Interviewer: A lone tryptophan sits among phenylalanines and arginines at this largely helical site on bacterial holo-[acyl-carrier-protein] synthase.

The target sequence is: MILGVGIDIIEVARIQASYERFGERFVNRILLPEEIRYCLSHKVPAPFLAARFAAKEAISKAFGTGIGAQLGWQDMEVGRKESGEPFVILHEAGQKLLAARQARAVLVSLSHTQGHAAAVAILEGLS

The starting binder, a nanobody, is: QVQLVESGGGSVQAGGSLRLSCAASGRTISDFAMAWFRQAPGKERENVAVIRGDDGSTYYAESVKGRFTISRDNAKNTVYLQMNSLKPEDTAVYYCAAMELGPADFRGESFVDYWGQGTQVTVSS

Here is the predicted structure of the unmutated complex.
Amino acid sequence: MILGVGIDIIEVARIQASYERFGERFVNRILLPEEIRYCLSHKVPAPFLAARFAAKEAISKAFGTGIGAQLGWQDMEVGRKESGEPFVILHEAGQKLLAARQARAVLVSLSHTQGHAAAVAILEGLS
Amino acid sequence: QVQLVESGGGSVQAGGSLRLSCAASGRTISDFAMAWFRQAPGKERENVAVIRGDDGSTYYAESVKGRFTISRDNAKNTVYLQMNSLKPEDTAVYYCAAMELGPADFRGESFVDYWGQGTQVTVSS
């Protein structure tokens, strides 16, 4: 069953401005090492950074908590399967929150253009 | 590590004015984008105004433009929200917030590092 749904859209230019201004401090705040490595491997990282930003916002909305004390930026990781399909890895507080909600997993889909990135997240129940 | 204490809330009739203060301790407010958020009963908390520590640029929510002014006094390590022409829909708990990496163009609360405890503003018709 579906326990929650979250969606987020963000302007890529706003993410690019933050990256230009704060550099590594910004990406280290919102992403884990494998996510950073993937995003920065691209000539133009901002769309990929923005997609992960939107994904984590969407995940937090699917839980109903938002990003904060119960679920931080570093408690969520967007991985990639060999196919390129995104999937969610929850860490620390994220794992505790998943268990507290009696949820099986969080599912995500991400997309971006030059101008916008969007993500949807679904909190899937145990049956 | 950083504490934010709001003051200046209270009750006022529509059309009146209030000035909110947010005293910061632990670190200087110039290291942050400082913001005011508000939460009305039954509604989500929303950003009202932001002032950036580095260049002093400001942002205001459309619903308060022209009526509210955010300012700061670095010597007192304090941020202010001057609220004029108050309306009943401005009734809310107002929170001071500090965002180390949150410039004015990030308006949600996901980048807030430190919150105050909030101060009530009630505007009667």
């Amino acid at each position: 069953m579906i326990l929650g749904v979250g969606i987020d859209i963000i302007e890529v230019a706003r993410i690019q401005a933050s990256y230009e201004r704060f550099g590594e401090r910004f990406v280290n705040r919102i992403l884990l090492p494998e996510e950073i490595r993937y995003c920065l491997s691209h000539k133009v990282p901002a769309p990929f950074l923005a997609a992960r930003f939107a994904a984590k916002e969407a995940i937090s909305k699917a839980f109903g908590t938002g990003i904060g004390a119960q679920l931080g930026w570093q408690d969520m990781e967007v991985g990639r399967k060999e196919s390129g399909e995104p999937f969610v890895i929850l860490h620390e507080a994220g794992q505790k929150l998943l268990a507290a909600r009696q949820a099986r997993a969080v599912l995500v889909s991400l997309s971006h253009t030059q101008g916008h990135a969007a993500a949807v997240a679904i909190l899937e129940g145990l049956s | 590590q950083v504490q934010l204490v709001e003051s200046g809330g209270g009750s006022v009739q529509a059309g009146g004015s209030l000035r909110l203060s947010c005293a910061a301790s632990g670190r200087t407010i110039s290291d942050f984008a400082m913001a005011w958020f508000r939460q009305a009963p039954g509604k989500e908390r929303e950003n009202v105004a932001v002032i950036r520590g580095d260049d002093g640029s400001t942002y205001y929510a459309e619903s308060v433009k022209g009526r509210f002014t955010i300012s700061r006094d670095n010597a007192k390590n304090t941020v202010y929200l001057q609220m004029n022409s108050l309306k009943p829909e401005d009734t809310a708990v107002y929170y001071c917030a500090a965002m180390e990496l949150g410039p004015a163009d990030f308006r949600g609360e996901s980048f807030v590092d430190y919150w105050g405890q909030g101060t009530q503003v009630t505007v009667s018709s």

How do they meet?

Designer: Mostly through the binder's CDR3 loop, which lies against target Phe26, Phe53 and Trp73 and forms salt bridges with nearby arginines. All structures and binding effects here are computed estimates that experiments would have to confirm. Numbering runs sequentially along each chain, without an antibody scheme.

Interviewer: What does Glu100Trp/Asp113Gln do in CDR3?

Designer: It is predicted to diminish binding. The original acids pair with target Arg25 and Arg29, respectively, and the neutral replacements leave no reliable pose. Lost charge pairing is a plausible cause, though neither mutation is isolated.

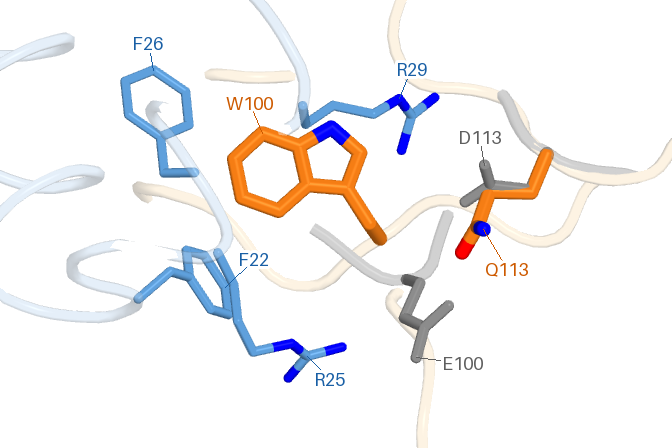
Glu100Trp/Asp113Gln is overlaid on the earlier pose, with old side chains gray, new ones orange and target residues, including Arg25 and Arg29, blue. Only one of the repeated predictions is pictured each time, with dashes for its possible hydrogen bonds; only those that persist from model to model count as bonds in the text.

Interviewer: And Leu101Glu, next door?

Designer: Predicted binding is weaker. Leucine rests against target Phe22, Arg25 and Arg29, while the glutamate variant cannot be placed confidently. Despite the positive neighbors, this position seems to need a nonpolar surface.

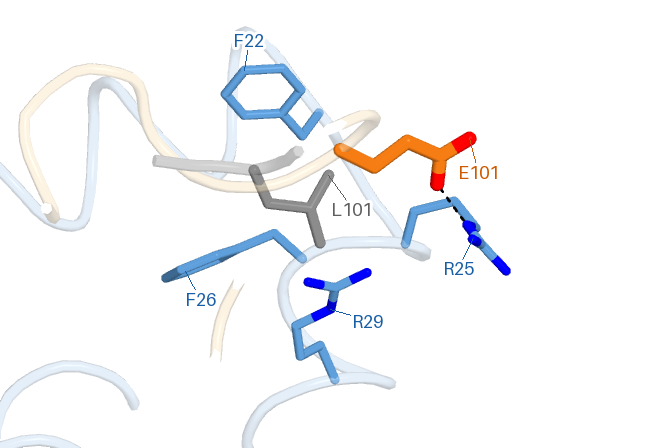
Leu101Glu is shown with target Phe22, Arg25, Phe26 and Arg29.

Interviewer: What about Gly102Asp?

Designer: It is predicted to boost binding, and this variant becomes the working design. Glycine has no steady contact, whereas aspartate forms a salt bridge with target Arg21 and touches Phe22. Binder Ala104 also gains a backbone hydrogen bond to target Ser18. Here an acid adds a partner without displacing a hydrophobic side chain.

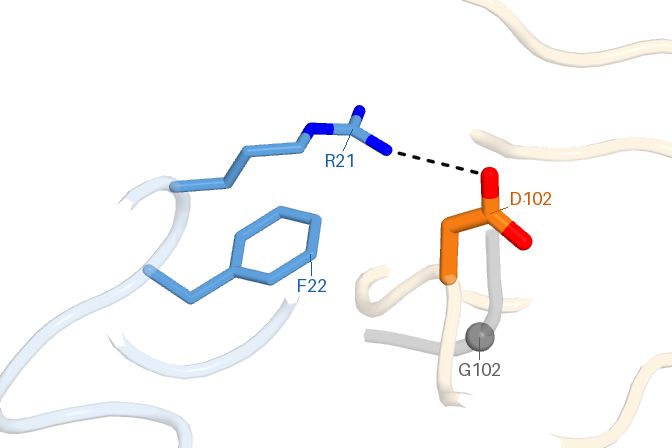
Gly102Asp appears beside target Arg21 and Phe22.

Interviewer: Farther along CDR3, how does Phe111Ile fare?

Designer: Predicted binding is far weaker. The ring nestles among target Phe26, Arg29, Ile30, Phe53 and Trp73. Isoleucine yields no dependable pose, probably because a smaller, branched side chain cannot fill that space.

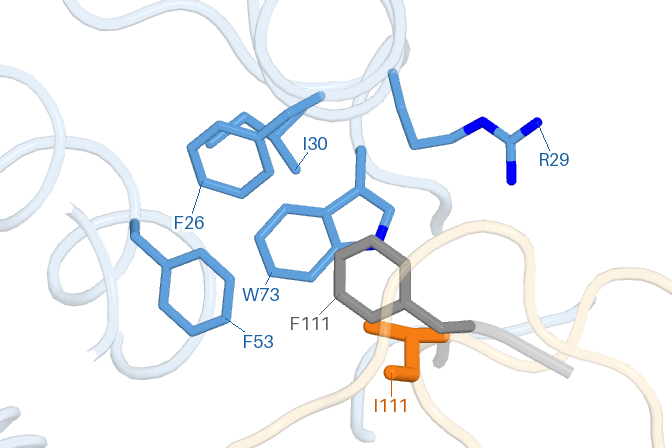
Phe111Ile is shown among target Phe26, Ile30, Phe53 and Trp73.

Interviewer: And Asp54Thr/Phe111Tyr?

Designer: The pair is predicted to be severely damaging, leaving the binding mode uncertain. Threonine removes the CDR2 charge that pairs with target Arg21, while tyrosine brings a hydroxyl to a largely hydrophobic pocket. Either could be responsible.

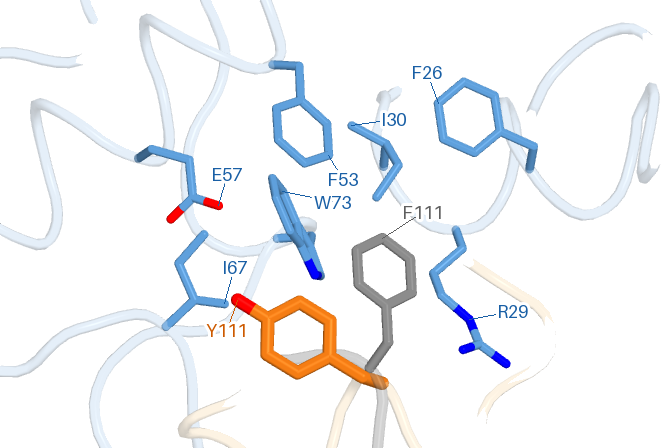
Phe111Tyr appears with target Phe26, Phe53, Glu57 and Trp73.

Interviewer: What happens with Ala104Leu in CDR3?

Designer: Predicted binding is stronger, so leucine joins the working design. It keeps alanine's packing and backbone hydrogen bond with target Arg14, loses the bond to Ser18, and reaches Ile15 and Phe53. The longer side chain probably fills spare hydrophobic space. Binder Pro103 also gains contact with target Phe22, and binder Phe111 a backbone bond to target Arg29, although binder Arg107 nears the like-charged Arg14.

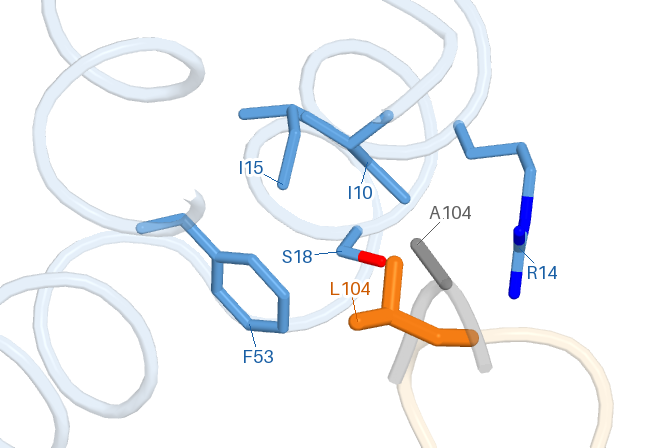
Ala104Leu is shown with target Arg14, Ile15, Ser18 and Phe53.

Interviewer: How about Arg52Ser/Pro103Val/Asp105Ala, spanning CDR2 and CDR3?

Designer: This step is predicted to diminish binding sharply. Beforehand, Arg52 lies against target Arg21, Pro103 against target Ser18, Phe22 and Phe26, and Asp105 only grazes target Arg14. No clear pose emerges afterward. Losing proline's rigidity and packing may outweigh any relief of arginine repulsion, but the effects cannot be separated.

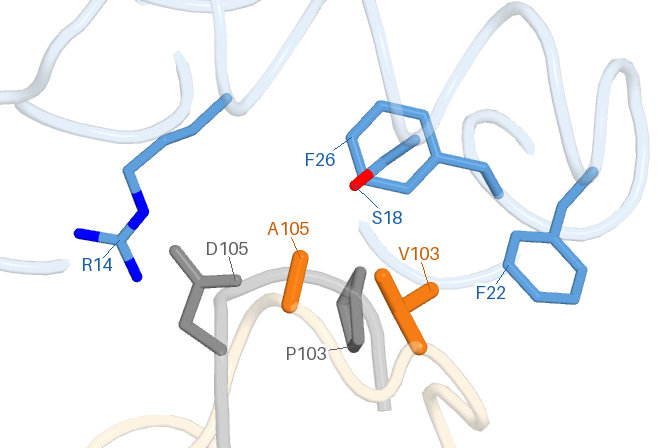
Pro103Val/Asp105Ala appears with target Arg14, Ser18, Phe22 and Phe26.

Interviewer: And Ser110Asn/Asp113Tyr in CDR3?

Designer: Predicted binding is much weaker, with no trustworthy placement. Serine hydrogen-bonds to target Glu57 and fits against Ile67 and Trp73, where asparagine may be too large. Tyrosine also forfeits the salt bridge to target Arg29.

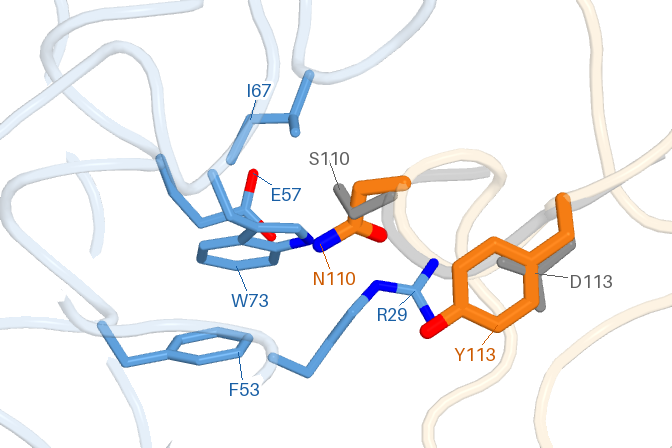
Ser110Asn/Asp113Tyr is overlaid on the earlier pose near target Arg29, Glu57, Ile67 and Trp73.

Interviewer: What does Leu101Val/Asp105Arg do?

Designer: It is predicted to be advantageous, and both mutations carry forward. Valine keeps leucine's contacts and adds target Phe26. Unlike the barely engaged aspartate, arginine forms a salt bridge with target Asp8, bonds to the Ile9 backbone and touches Phe53, despite positive Arg14 and Lys61 nearby. Binder Glu100 regains its bridge to target Arg25, while binder Pro103 loses its aromatic contacts. Arginine's reach may help, but neither mutation earns sole credit.

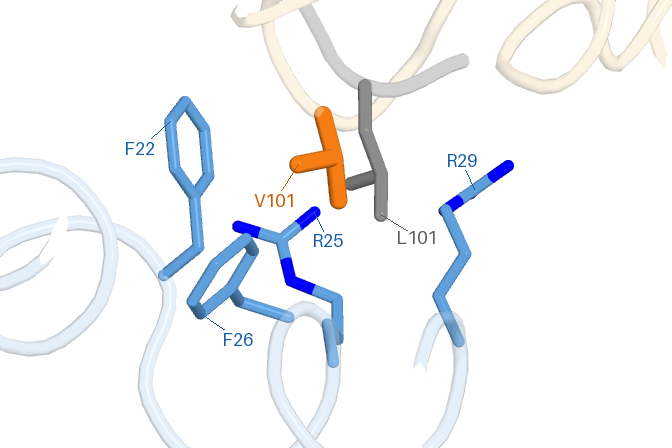
Leu101Val is shown with target Phe22, Arg25, Phe26 and Arg29.

Interviewer: What about Asp113Asn?

Designer: It is predicted to be very damaging. The amide resembles aspartate in size but cannot form its salt bridge with target Arg29, and the pose becomes uncertain. Charge seems to matter here in this working design.

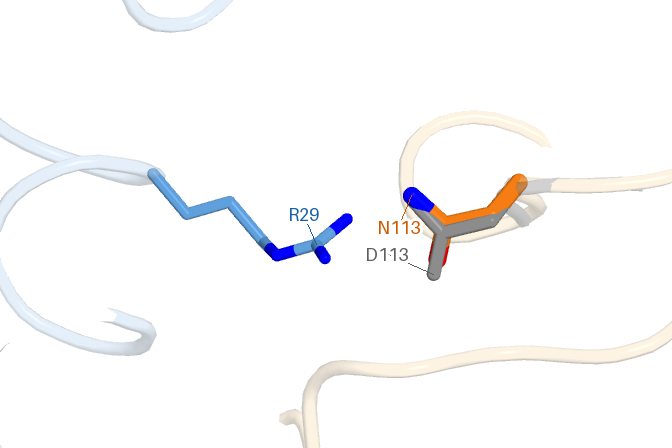
Asp113Asn is overlaid on the earlier pose beside target Arg29.

Interviewer: And Asp102Gly/Leu104Ala?

Designer: Restoring these starting residues makes predicted binding far weaker, without a settled pose. It removes both the acid that pairs with target Arg21 and the leucine now touching target Arg14, Phe26 and Phe53, consistent with their earlier benefits.

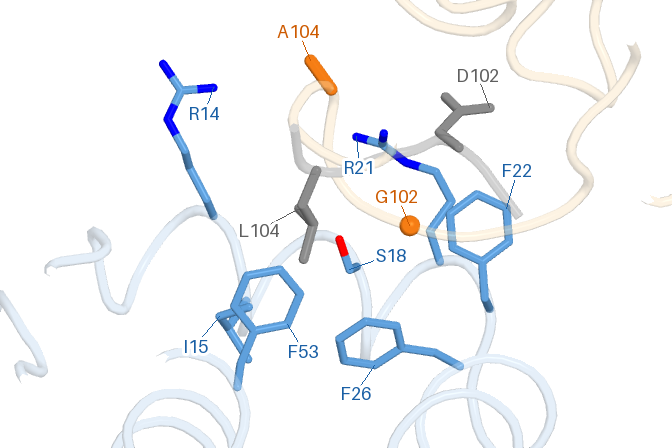
Asp102Gly/Leu104Ala appears with target Arg14, Arg21, Phe22 and Phe53.

Interviewer: How does Asp113Ala fare?

Designer: It is predicted to diminish binding greatly and gives no reliable arrangement. As with asparagine, losing the bridge to target Arg29 is the likely cost.

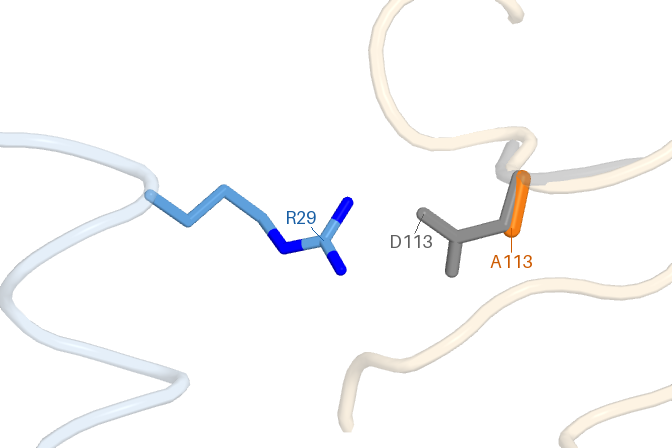
Asp113Ala is overlaid on the earlier pose beside target Arg29.

Interviewer: What of Glu100Trp/Leu104Tyr?

Designer: Predicted binding is much weaker, and the new contacts are unresolved. Tryptophan cannot keep the salt bridge to target Arg25, and tyrosine may crowd leucine's space beside target Phe26 and Phe53.

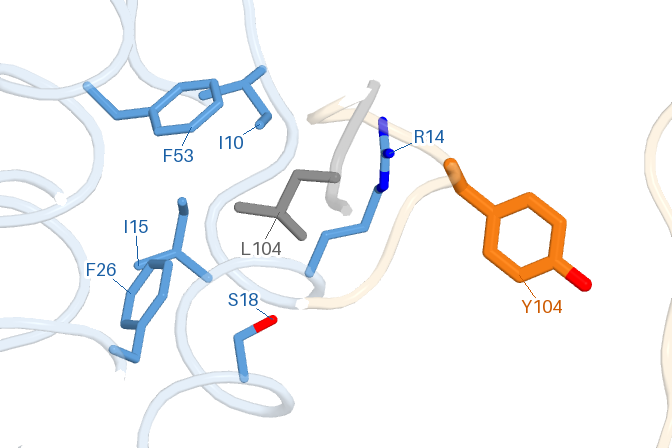
Leu104Tyr is overlaid on the earlier pose near target Arg14, Phe26 and Phe53.

Interviewer: And Asp54Tyr/Phe106Glu/Asp113Asn?

Designer: Together they are predicted to boost binding, and all enter the working design. Tyr54 keeps the packing against target Arg21 without the salt bridge. CDR3 position 106 has no steady contact just before or after, and Asn113 only brushes target Arg29. Binder Ser110 and Val112 gain backbone hydrogen bonds to that arginine, and Ser110 another to target Trp73, while binder Glu100 loses its bridge. The backbone bonds may compensate, but the contacts do not establish why Asp113Asn is tolerated in this company.

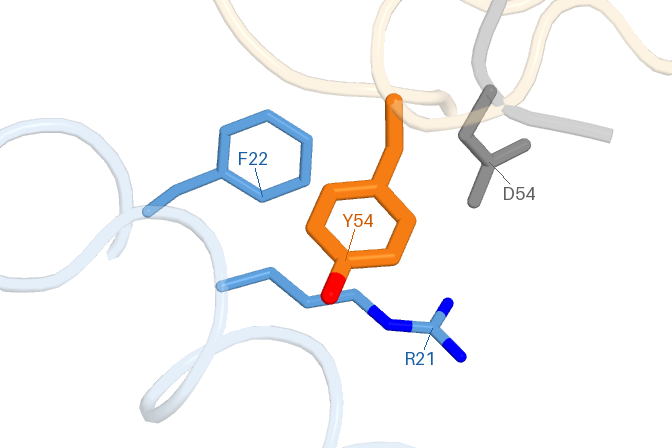
Asp54Tyr is shown beside target Arg21 and Phe22.

Interviewer: What does Phe111Thr do?

Designer: It is predicted to be highly damaging, with no convincing pose. Small, polar threonine presumably cannot replace the ring's broad contact with the target's aromatic pocket.

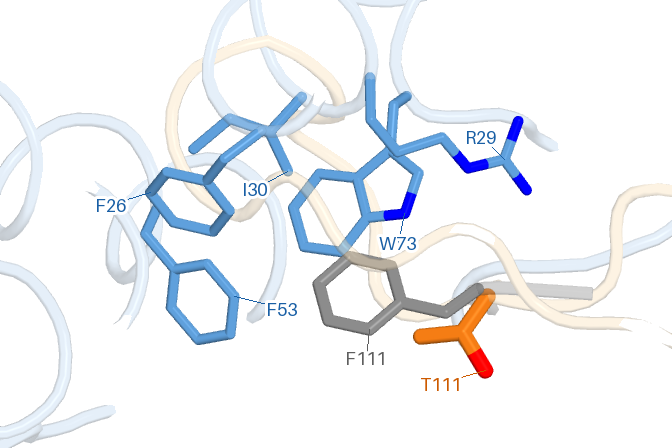
Phe111Thr is overlaid on the earlier pose among target Phe26, Phe53 and Trp73.

Interviewer: And Glu100Ile/Leu104Thr/Phe111Thr?

Designer: Predicted binding is far weaker, and placement is uncertain. Glu100 by now offers a backbone bond to target Arg25, while Leu104 and Phe111 both press against target Phe26 and Phe53. Phe111Thr alone causes a large loss, so this step says little about the others.

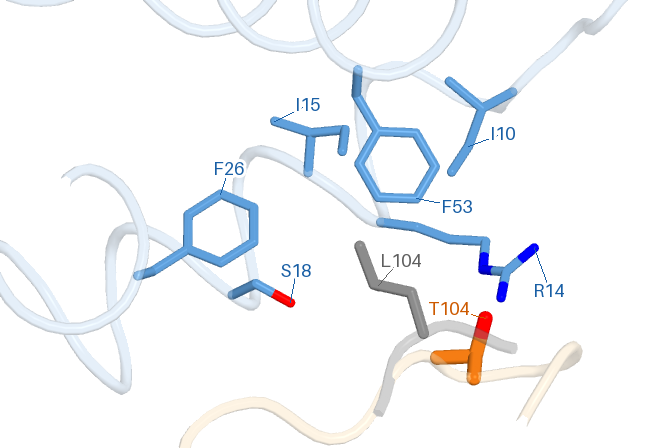
Leu104Thr is overlaid on the earlier pose near target Arg14, Phe26 and Phe53.

Interviewer: How about Ser110Ala?

Designer: It is predicted to diminish binding steeply, leaving no clear pose. Serine touches target Ile67 and Trp73 and makes backbone bonds with Arg29 and Trp73. Alanine could in principle keep these, so the contacts do not explain the loss. Perhaps the hydroxyl supports the loop's shape.

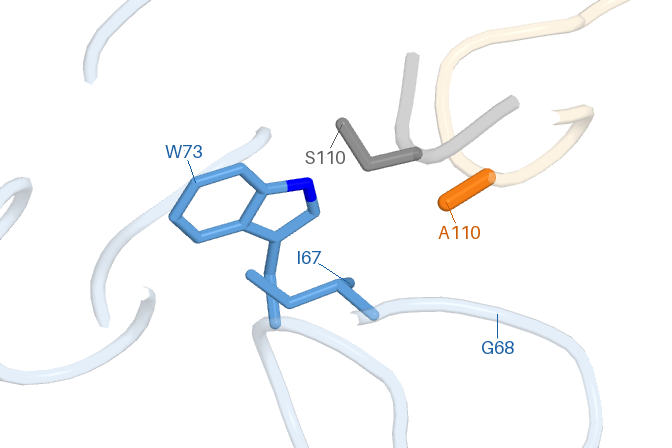
Ser110Ala appears with target Ile67, Gly68 and Trp73.

Interviewer: And Asp102Gly alone?

Designer: Predicted binding is much weaker, with the pose unresolved. Aspartate now touches target Phe22 without bridging to Arg21, so glycine may cost packing or make the loop too flexible.

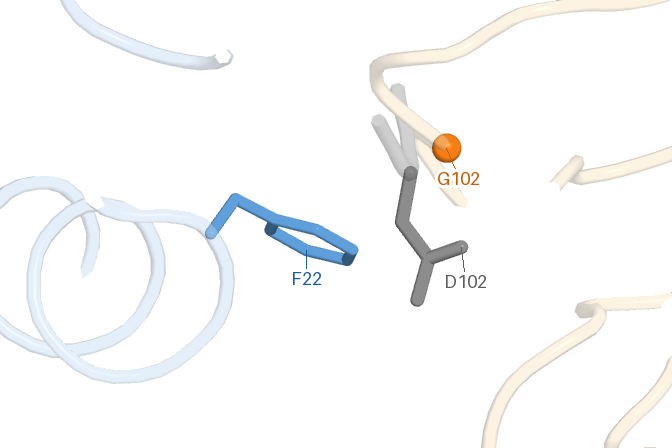
Asp102Gly is overlaid on the earlier pose beside target Phe22.

Interviewer: Which design comes out best overall?

Designer: The one carrying Asp54Tyr/Leu101Val/Gly102Asp/Ala104Leu/Asp105Arg/Phe106Glu/Asp113Asn. Its predicted binding is far stronger than the starting nanobody's, and its interface is confidently modelled.

Its sequence is: QVQLVESGGGSVQAGGSLRLSCAASGRTISDFAMAWFRQAPGKERENVAVIRGYDGSTYYAESVKGRFTISRDNAKNTVYLQMNSLKPEDTAVYYCAAMEVDPLRERGESFVNYWGQGTQVTVSS

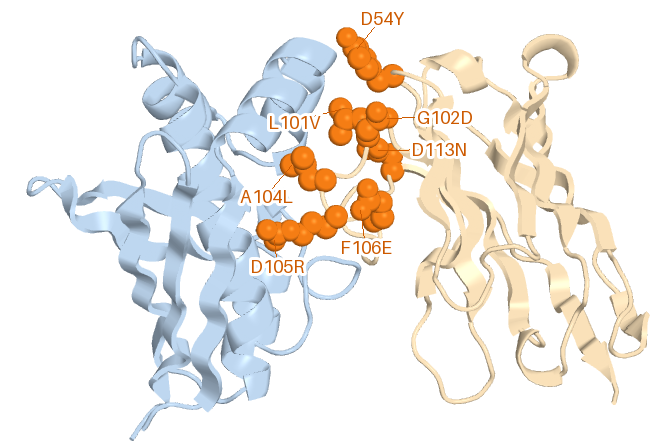
The whole final complex shows the target in pale blue, the binder in pale orange and side chains that differ from the start as orange spheres.

Interviewer: What does this target want from a binder?

Designer: The predictions favor a CDR3 that covers the target's aromatic patch, with phenylalanine at binder position 111, leucine at 104 and a nonpolar residue such as valine at 101. Around these they favor aspartate at 102 and serine at 110. Arg105, reaching target Asp8 and Glu57, and Tyr54, against target Arg21, also fit, though neither is assessed alone.

They argue against isoleucine or threonine at 111, glutamate at 101, glycine at 102 and alanine at 110. Aspartate at 113 is best kept unless other contacts, such as backbone hydrogen bonds, take over at target Arg29.